Researcher: The target is bacterial large ribosomal subunit protein uL13: MINKGTKTSHLKVEEERQWFILNVDNKILGRAATKIAALLIGSEKKDRSPHIDNGSFVVVLNAEKVALTGSKEEDKVYYRHSGTPGGLKTESVSSLRKRKPQDLIRNAVNGMLPKSVNRKERLARLKVYADDVHPHKAQKPQEVNLS

The starting design is a helical minibinder: PKLSEEEIEEILEIFEKQFDKILVRLYAKMDSDEIYEFFEEGENEDYPELSEEYRRFKKSFDAFIERVKNQ

Backbone model:
Amino acid sequence: MINKGTKTSHLKVEEERQWFILNVDNKILGRAATKIAALLIGSEKKDRSPHIDNGSFVVVLNAEKVALTGSKEEDKVYYRHSGTPGGLKTESVSSLRKRKPQDLIRNAVNGMLPKSVNRKERLARLKVYADDVHPHKAQKPQEVNLS
Amino acid sequence: PKLSEEEIEEILEIFEKQFDKILVRLYAKMDSDEIYEFFEEGENEDYPELSEEYRRFKKSFDAFIERVKNQ
């Protein structure tokens, strides 16, 4: 029999990725995206671990409620669903917020991430939820406050 | 010359507001898939001024972040 006593796999302590959770309710999208991107990249530590991706998982709650500063909350128009007479266009931001608020966050984070081969893997660790319900309690994500 | 925490926060706030304004304009001109491609390539030929603005912003932001991390 071949010796299989080398179960190095159980001695191979891979660095566990940290989990973070943020609530973006009424937070500015650009600021939130900046923080999220930093967490996904991880500590940049110039430790010469070349190509090692040591970024974190990031859970984002309440994506449907994130704010944009340039809108100035535009819309009072909102509560007047007045049937557009061909004046201004209804906003694509408002439409996306209703359809898929996760993409509102993911696209903004993508715009702040560095261009690298790891970009897609970093985005894959981003878990965005429209409201405050998520399935990651077992990971005990550490809360991050946006200031 | 070392930036204070107050100076860093003030400069970050400027970058974050600039990016937020860029996002609003992107969403006014493009759908979600087009914005994804825009950020993947850093440009869109139909919107050269917005593309240049984003690239200039991103270059400045990345340089600032690297400076802060090296202080």

Where does it sit?

Modeller: Binder helix 1 lays F19, L23 and Y27 on a largely nonpolar target patch including L29, V93, L104, A108 and M112. Its E9 and E16 form salt bridges with target R31, and D20 hydrogen-bonds to target G30 and T69. From helix 2, I35 and F39 meet target N107; from helix 3, F57, K58 and F61 surround target M112. All structures and binding effects here are computed, not measured, and may be mistaken.

Researcher: What does F19M+A28I do?

Modeller: Predicted affinity decreases. Binder M19 keeps target G111 and M112 but loses A108, while I28 gains target Y78. A flexible methionine may fill the patch less well than a ring, though the edits aren't tested separately. The start remains the best design so far.

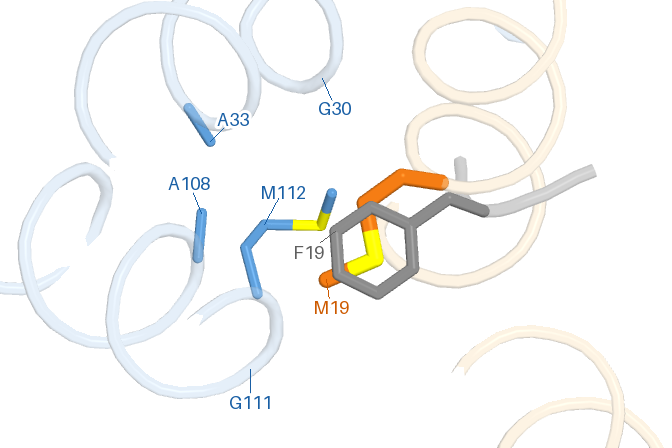
F19M near target A108, G111 and M112, with the old side chain gray, the new one orange and target residues blue. Throughout, dashed lines are the polar contacts of just the one model drawn; only those that persist from model to model count as bonds in the text.

Researcher: And D20E+L23F+Y54I?

Modeller: Predicted affinity decreases sharply, and no reliable pose emerges. Lengthening binder D20 could misalign its hydrogen bonds, F23 could crowd target L29 and A108, and I54 lacks the hydroxyl that bonded to target G111's backbone.

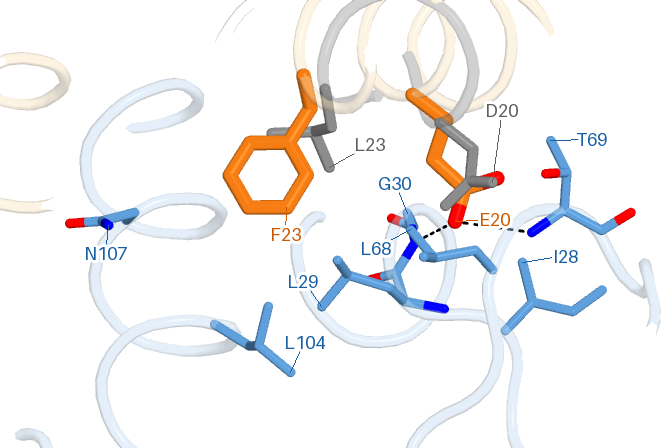
D20E+L23F beside target L29, G30 and T69.

Researcher: How about E9V+E16Y+F57W?

Modeller: This lowers predicted affinity. Binder Y16 still rests on target G30 and R31, and W57 on M112, but V9 has no lasting contact. Both salt bridges to R31 disappear, a plausible cause.

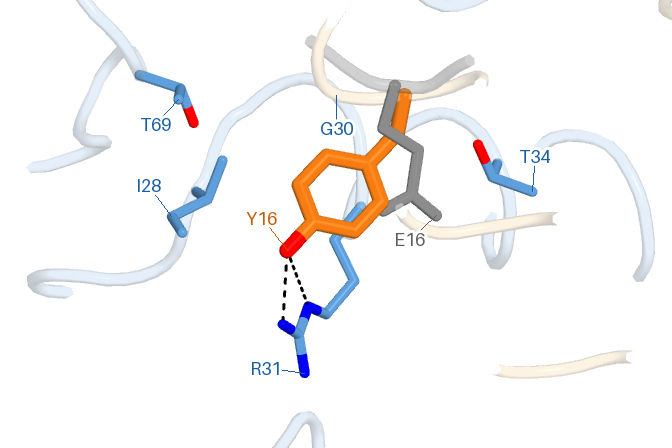
E16Y beside target G30 and R31.

Researcher: What happens with E13D+E16K+K58E?

Modeller: There is a large decrease in predicted affinity, with the placement left uncertain. Binder E13 only grazed target R31, but K16 would put a positive charge where that arginine had an acidic partner. E58 also reverses a charge beside target M112.

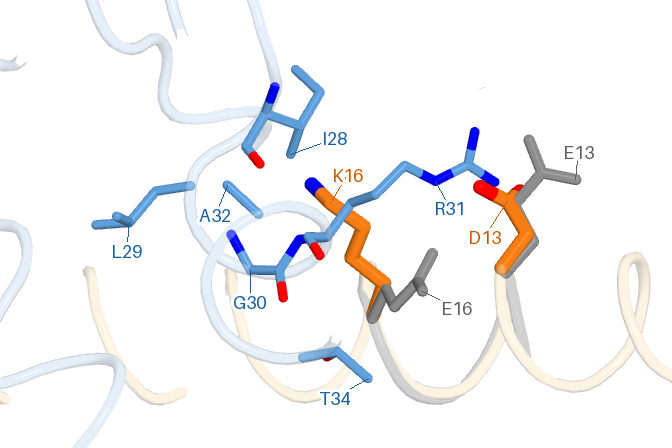
E16K+E13D near target G30, R31 and T34.

Researcher: And E16H+E40Q?

Modeller: Predicted affinity decreases. Binder H16 lies against target I28, G30 and R31 without the salt bridge. Q40, in helix 2, gains hydrogen bonds to target K115 and R119, apparently too little compensation.

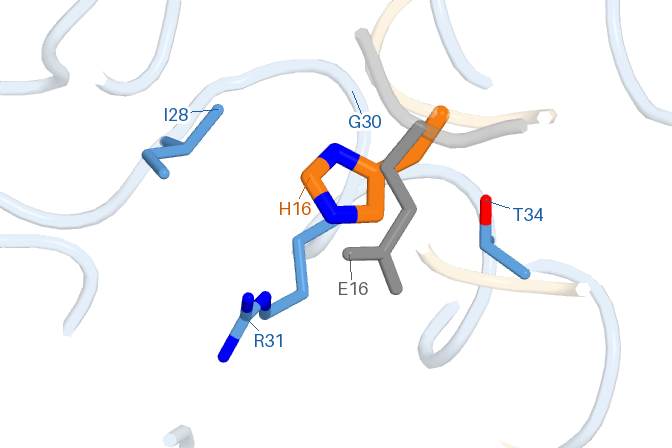
E16H with target I28, G30 and R31.

Researcher: What about E16K+I35L+E41A?

Modeller: Predicted affinity falls, and the binder adopts a different pose. Its K16 leaves target R31 and just brushes K115, L35 loses target N107, and A41 loses a faint touch on K115. Repulsion from R31 may contribute to the move.

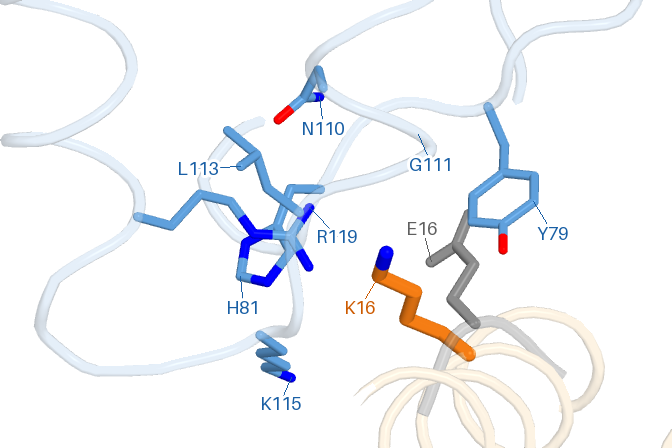
E16K with target N110, K115 and R119.

Researcher: How does L23R+F39L+K58E fare?

Modeller: Predicted affinity drops steeply, without a trustworthy pose. Binder R23 would bring a charge against nonpolar target L29 and A108, which is probably costly. L39 replaces the ring on target N107, N110 and G111, and K58 is again reversed, so the blame can't be assigned.

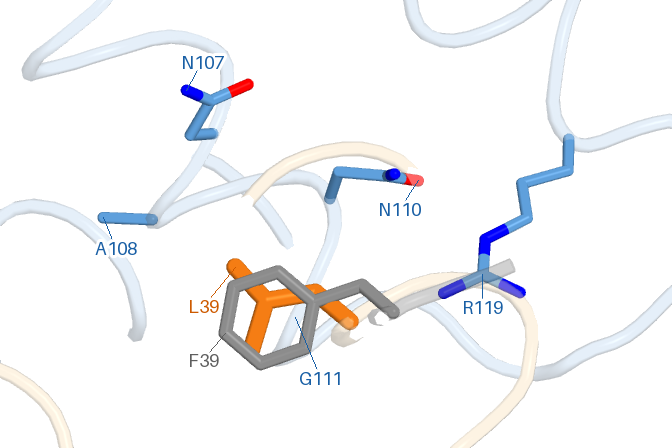
F39L near target N107, N110 and G111.

Researcher: And I35Q+F39H+E40W?

Modeller: A large decrease is predicted, and the complex is poorly defined. Two greasy binder side chains on target N107 become polar, while a bulky tryptophan replaces the peripheral E40. Helix 2 may need that nonpolar surface.

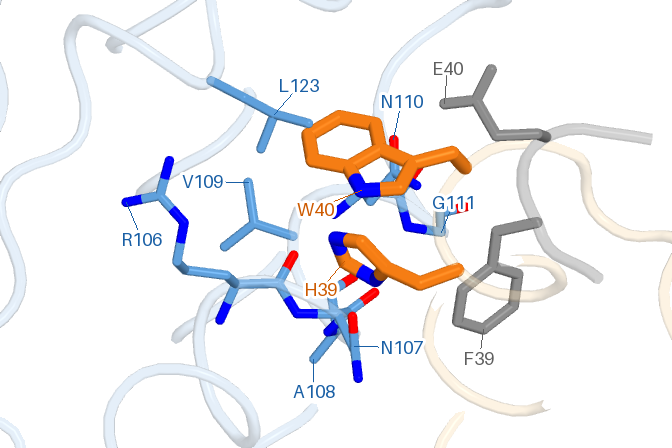
F39H+E40W near target N107, N110 and G111.

Researcher: What does F39I+F57M give?

Modeller: Much lower predicted affinity, and no dependable pose. The binder loses rings beside target N107 and M112. Isoleucine branches close to the backbone and may fit awkwardly, or M57 may support the interface less well.

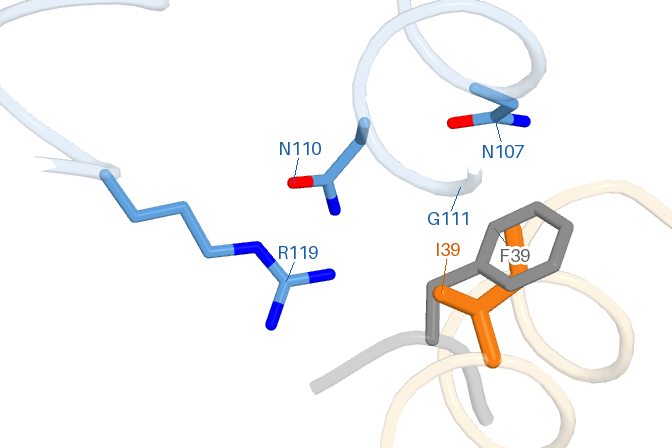
F39I beside target N107, G111 and R119.

Researcher: And D20F+Y27I?

Modeller: Predicted affinity decreases greatly, with no clear placement. Binder F20 cannot make aspartate's hydrogen bonds to target G30 and T69. I27 lacks both tyrosine's reach toward target V93 and L96 and its hydroxyl for L104's backbone. Either loss could matter.

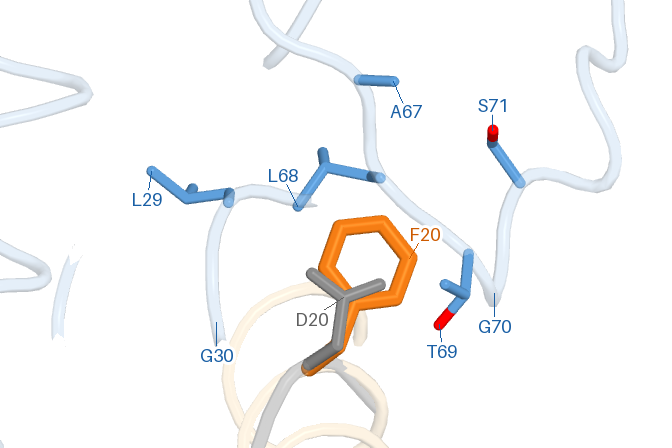
D20F near target G30, L68 and T69.

Researcher: What about L23V+K58Y?

Modeller: The predicted decrease is large, and the pose unresolved. Binder V23 may fall short of target L29 and A108, while Y58 puts a rigid ring where a flexible lysine lay on target M112.

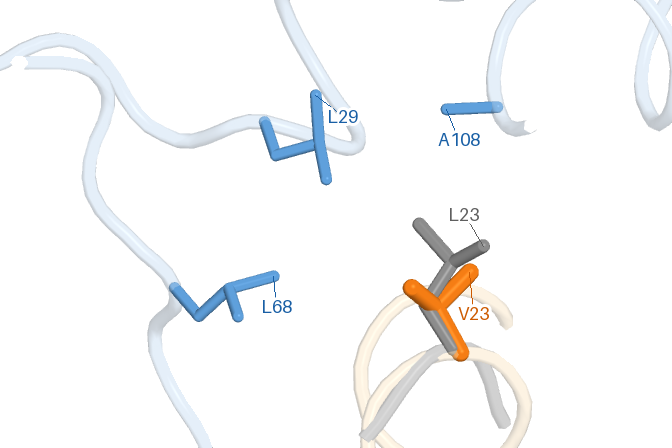
L23V with target L29, L68 and A108.

Researcher: And E16Y+F19V?

Modeller: Predicted affinity decreases sharply. Binder Y16 contacts target R31 and T34 but forms no salt bridge. The smaller V19 touches target G30 and M112 while losing A108 and G111, which suggests an underfilled patch.

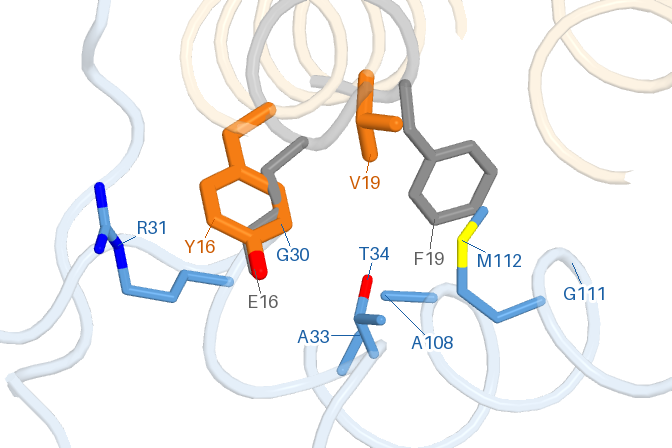
E16Y+F19V among target R31, T34, A108 and M112.

Researcher: How about D20H+E40N?

Modeller: Predicted affinity falls heavily, and no convincing pose remains. Binder E40 was marginal, so the likelier cause is histidine failing to reproduce D20's hydrogen bonds to target G30 and T69. Nothing has been carried forward yet.

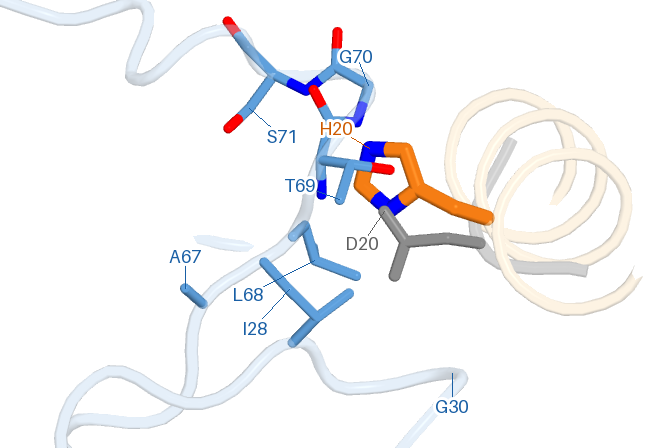
D20H near target G30, L68 and T69.

Researcher: What happens with Y36K+I65M?

Modeller: Predicted affinity increases, making this the best design so far, and both edits are kept. Binder K36 only skims target N107 and N110, much as tyrosine did, and position 65 in helix 3 has no stable contact before or after. The pose shifts, with binder E16 leaving target G30 and D20 leaving L68. These contacts don't explain the gain.

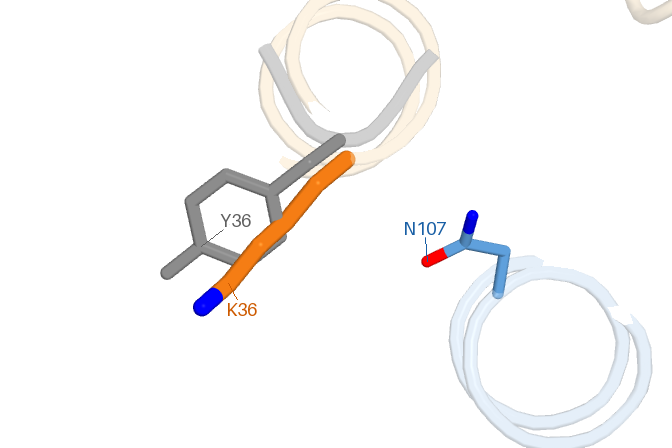
Y36K beside target N107.

Researcher: On that design, what does F19M+A28Y+G42L do?

Modeller: Predicted affinity decreases steeply, leaving the pose in doubt. The binder loses its ring on target A33, A108, G111 and M112. Y28 adds bulk against target Y78, and L42 may strain a binder loop near target K115 by replacing glycine.

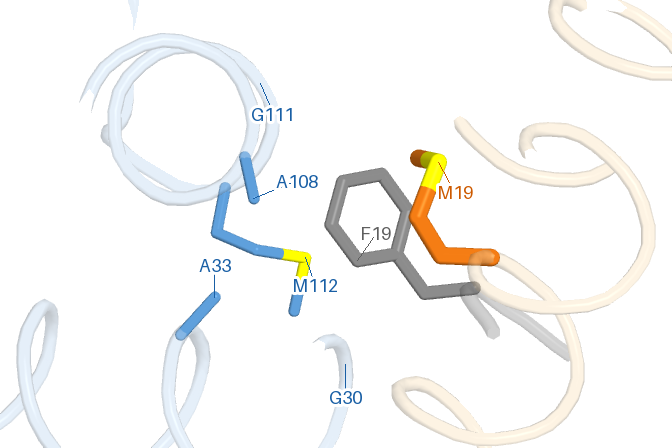
F19M near target A33, A108 and M112.

Researcher: And E16K+F39W?

Modeller: A large drop in predicted affinity, with no reliable placement. Binder E16 now lies on target R31 and T34, so lysine would still face a positive charge. W39 may be too big for the space by target N107 and G111.

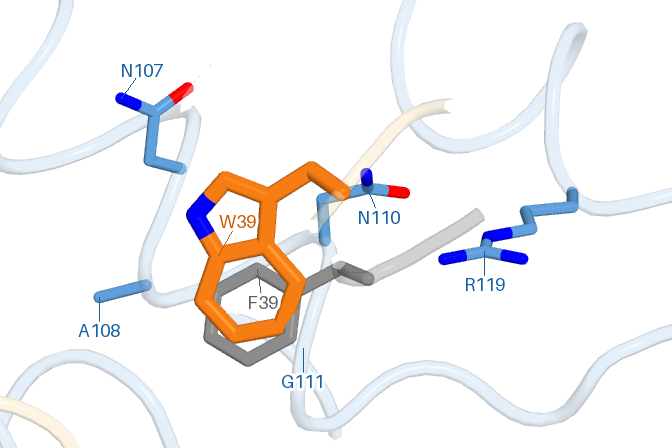
F39W near target N107, G111 and R119.

Researcher: What about D31S+F39L+D62L?

Modeller: Predicted affinity increases, and these edits join the best design so far. In a binder loop, D31 barely reached target K89 and E91; S31 rests on T90, and neighbouring S32 gains a backbone hydrogen bond with E91. Removing an acid near that glutamate may help. Binder L62 turns a glancing contact with target P114 into nonpolar packing. L39 keeps target N107 but loses G111 and R119. No edit is isolated, but since F39L also appeared in a much poorer mutant, its company seems to matter.

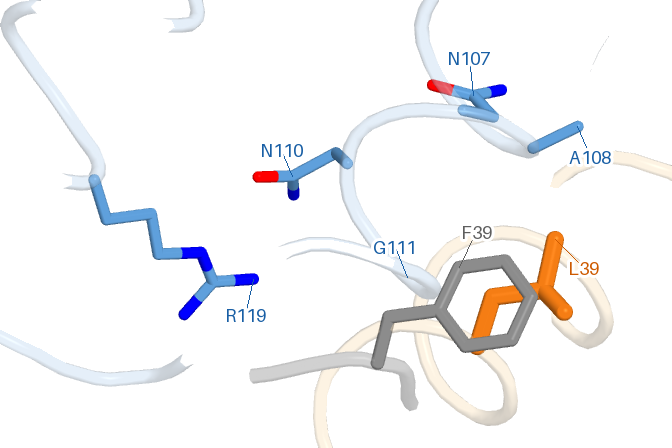
F39L with target N107, G111 and R119.

Researcher: Which design comes out best overall?

Modeller: The one carrying D31S+Y36K+F39L+D62L+I65M, with a confidently modelled interface and much higher predicted affinity than the start: PKLSEEEIEEILEIFEKQFDKILVRLYAKMSSDEIKEFLEEGENEDYPELSEEYRRFKKSFLAFMERVKNQ

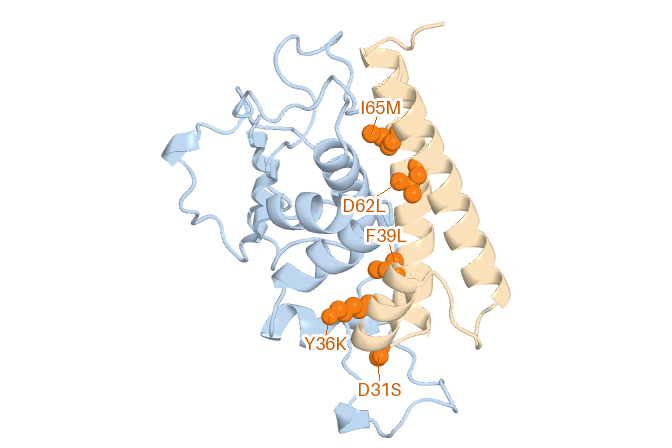
The whole final complex, with the target pale blue, the binder pale orange and side chains changed from the start as orange spheres.

Researcher: So what does this target want?

Modeller: The predictions favor a nonpolar centre on helix 1: binder F19 over target A33, A108 and M112, L23 on L29, and Y27 on L29, L68 and V93. Beside it, they favor a short acid at binder 20, hydrogen-bonded to target T69, and glutamate at 16 near target R31, although the final salt bridge runs from binder E9 to target K35.

On helix 3, the favored design has binder F57 and F61 on target M112, Y54 and K58 bonding to the backbone around G111, L62 on P114, and M65 now reaching A38 and I41. Elsewhere it has a small neutral residue at binder 31, with K36 and L39 against target N107.

The predictions disfavor mutants that remove the ring at binder 19, resize or charge L23, or replace E16, D20 or K58, and especially suggest keeping positive charge from position 16. Because edits always come in groups, each of these preferences is an inference.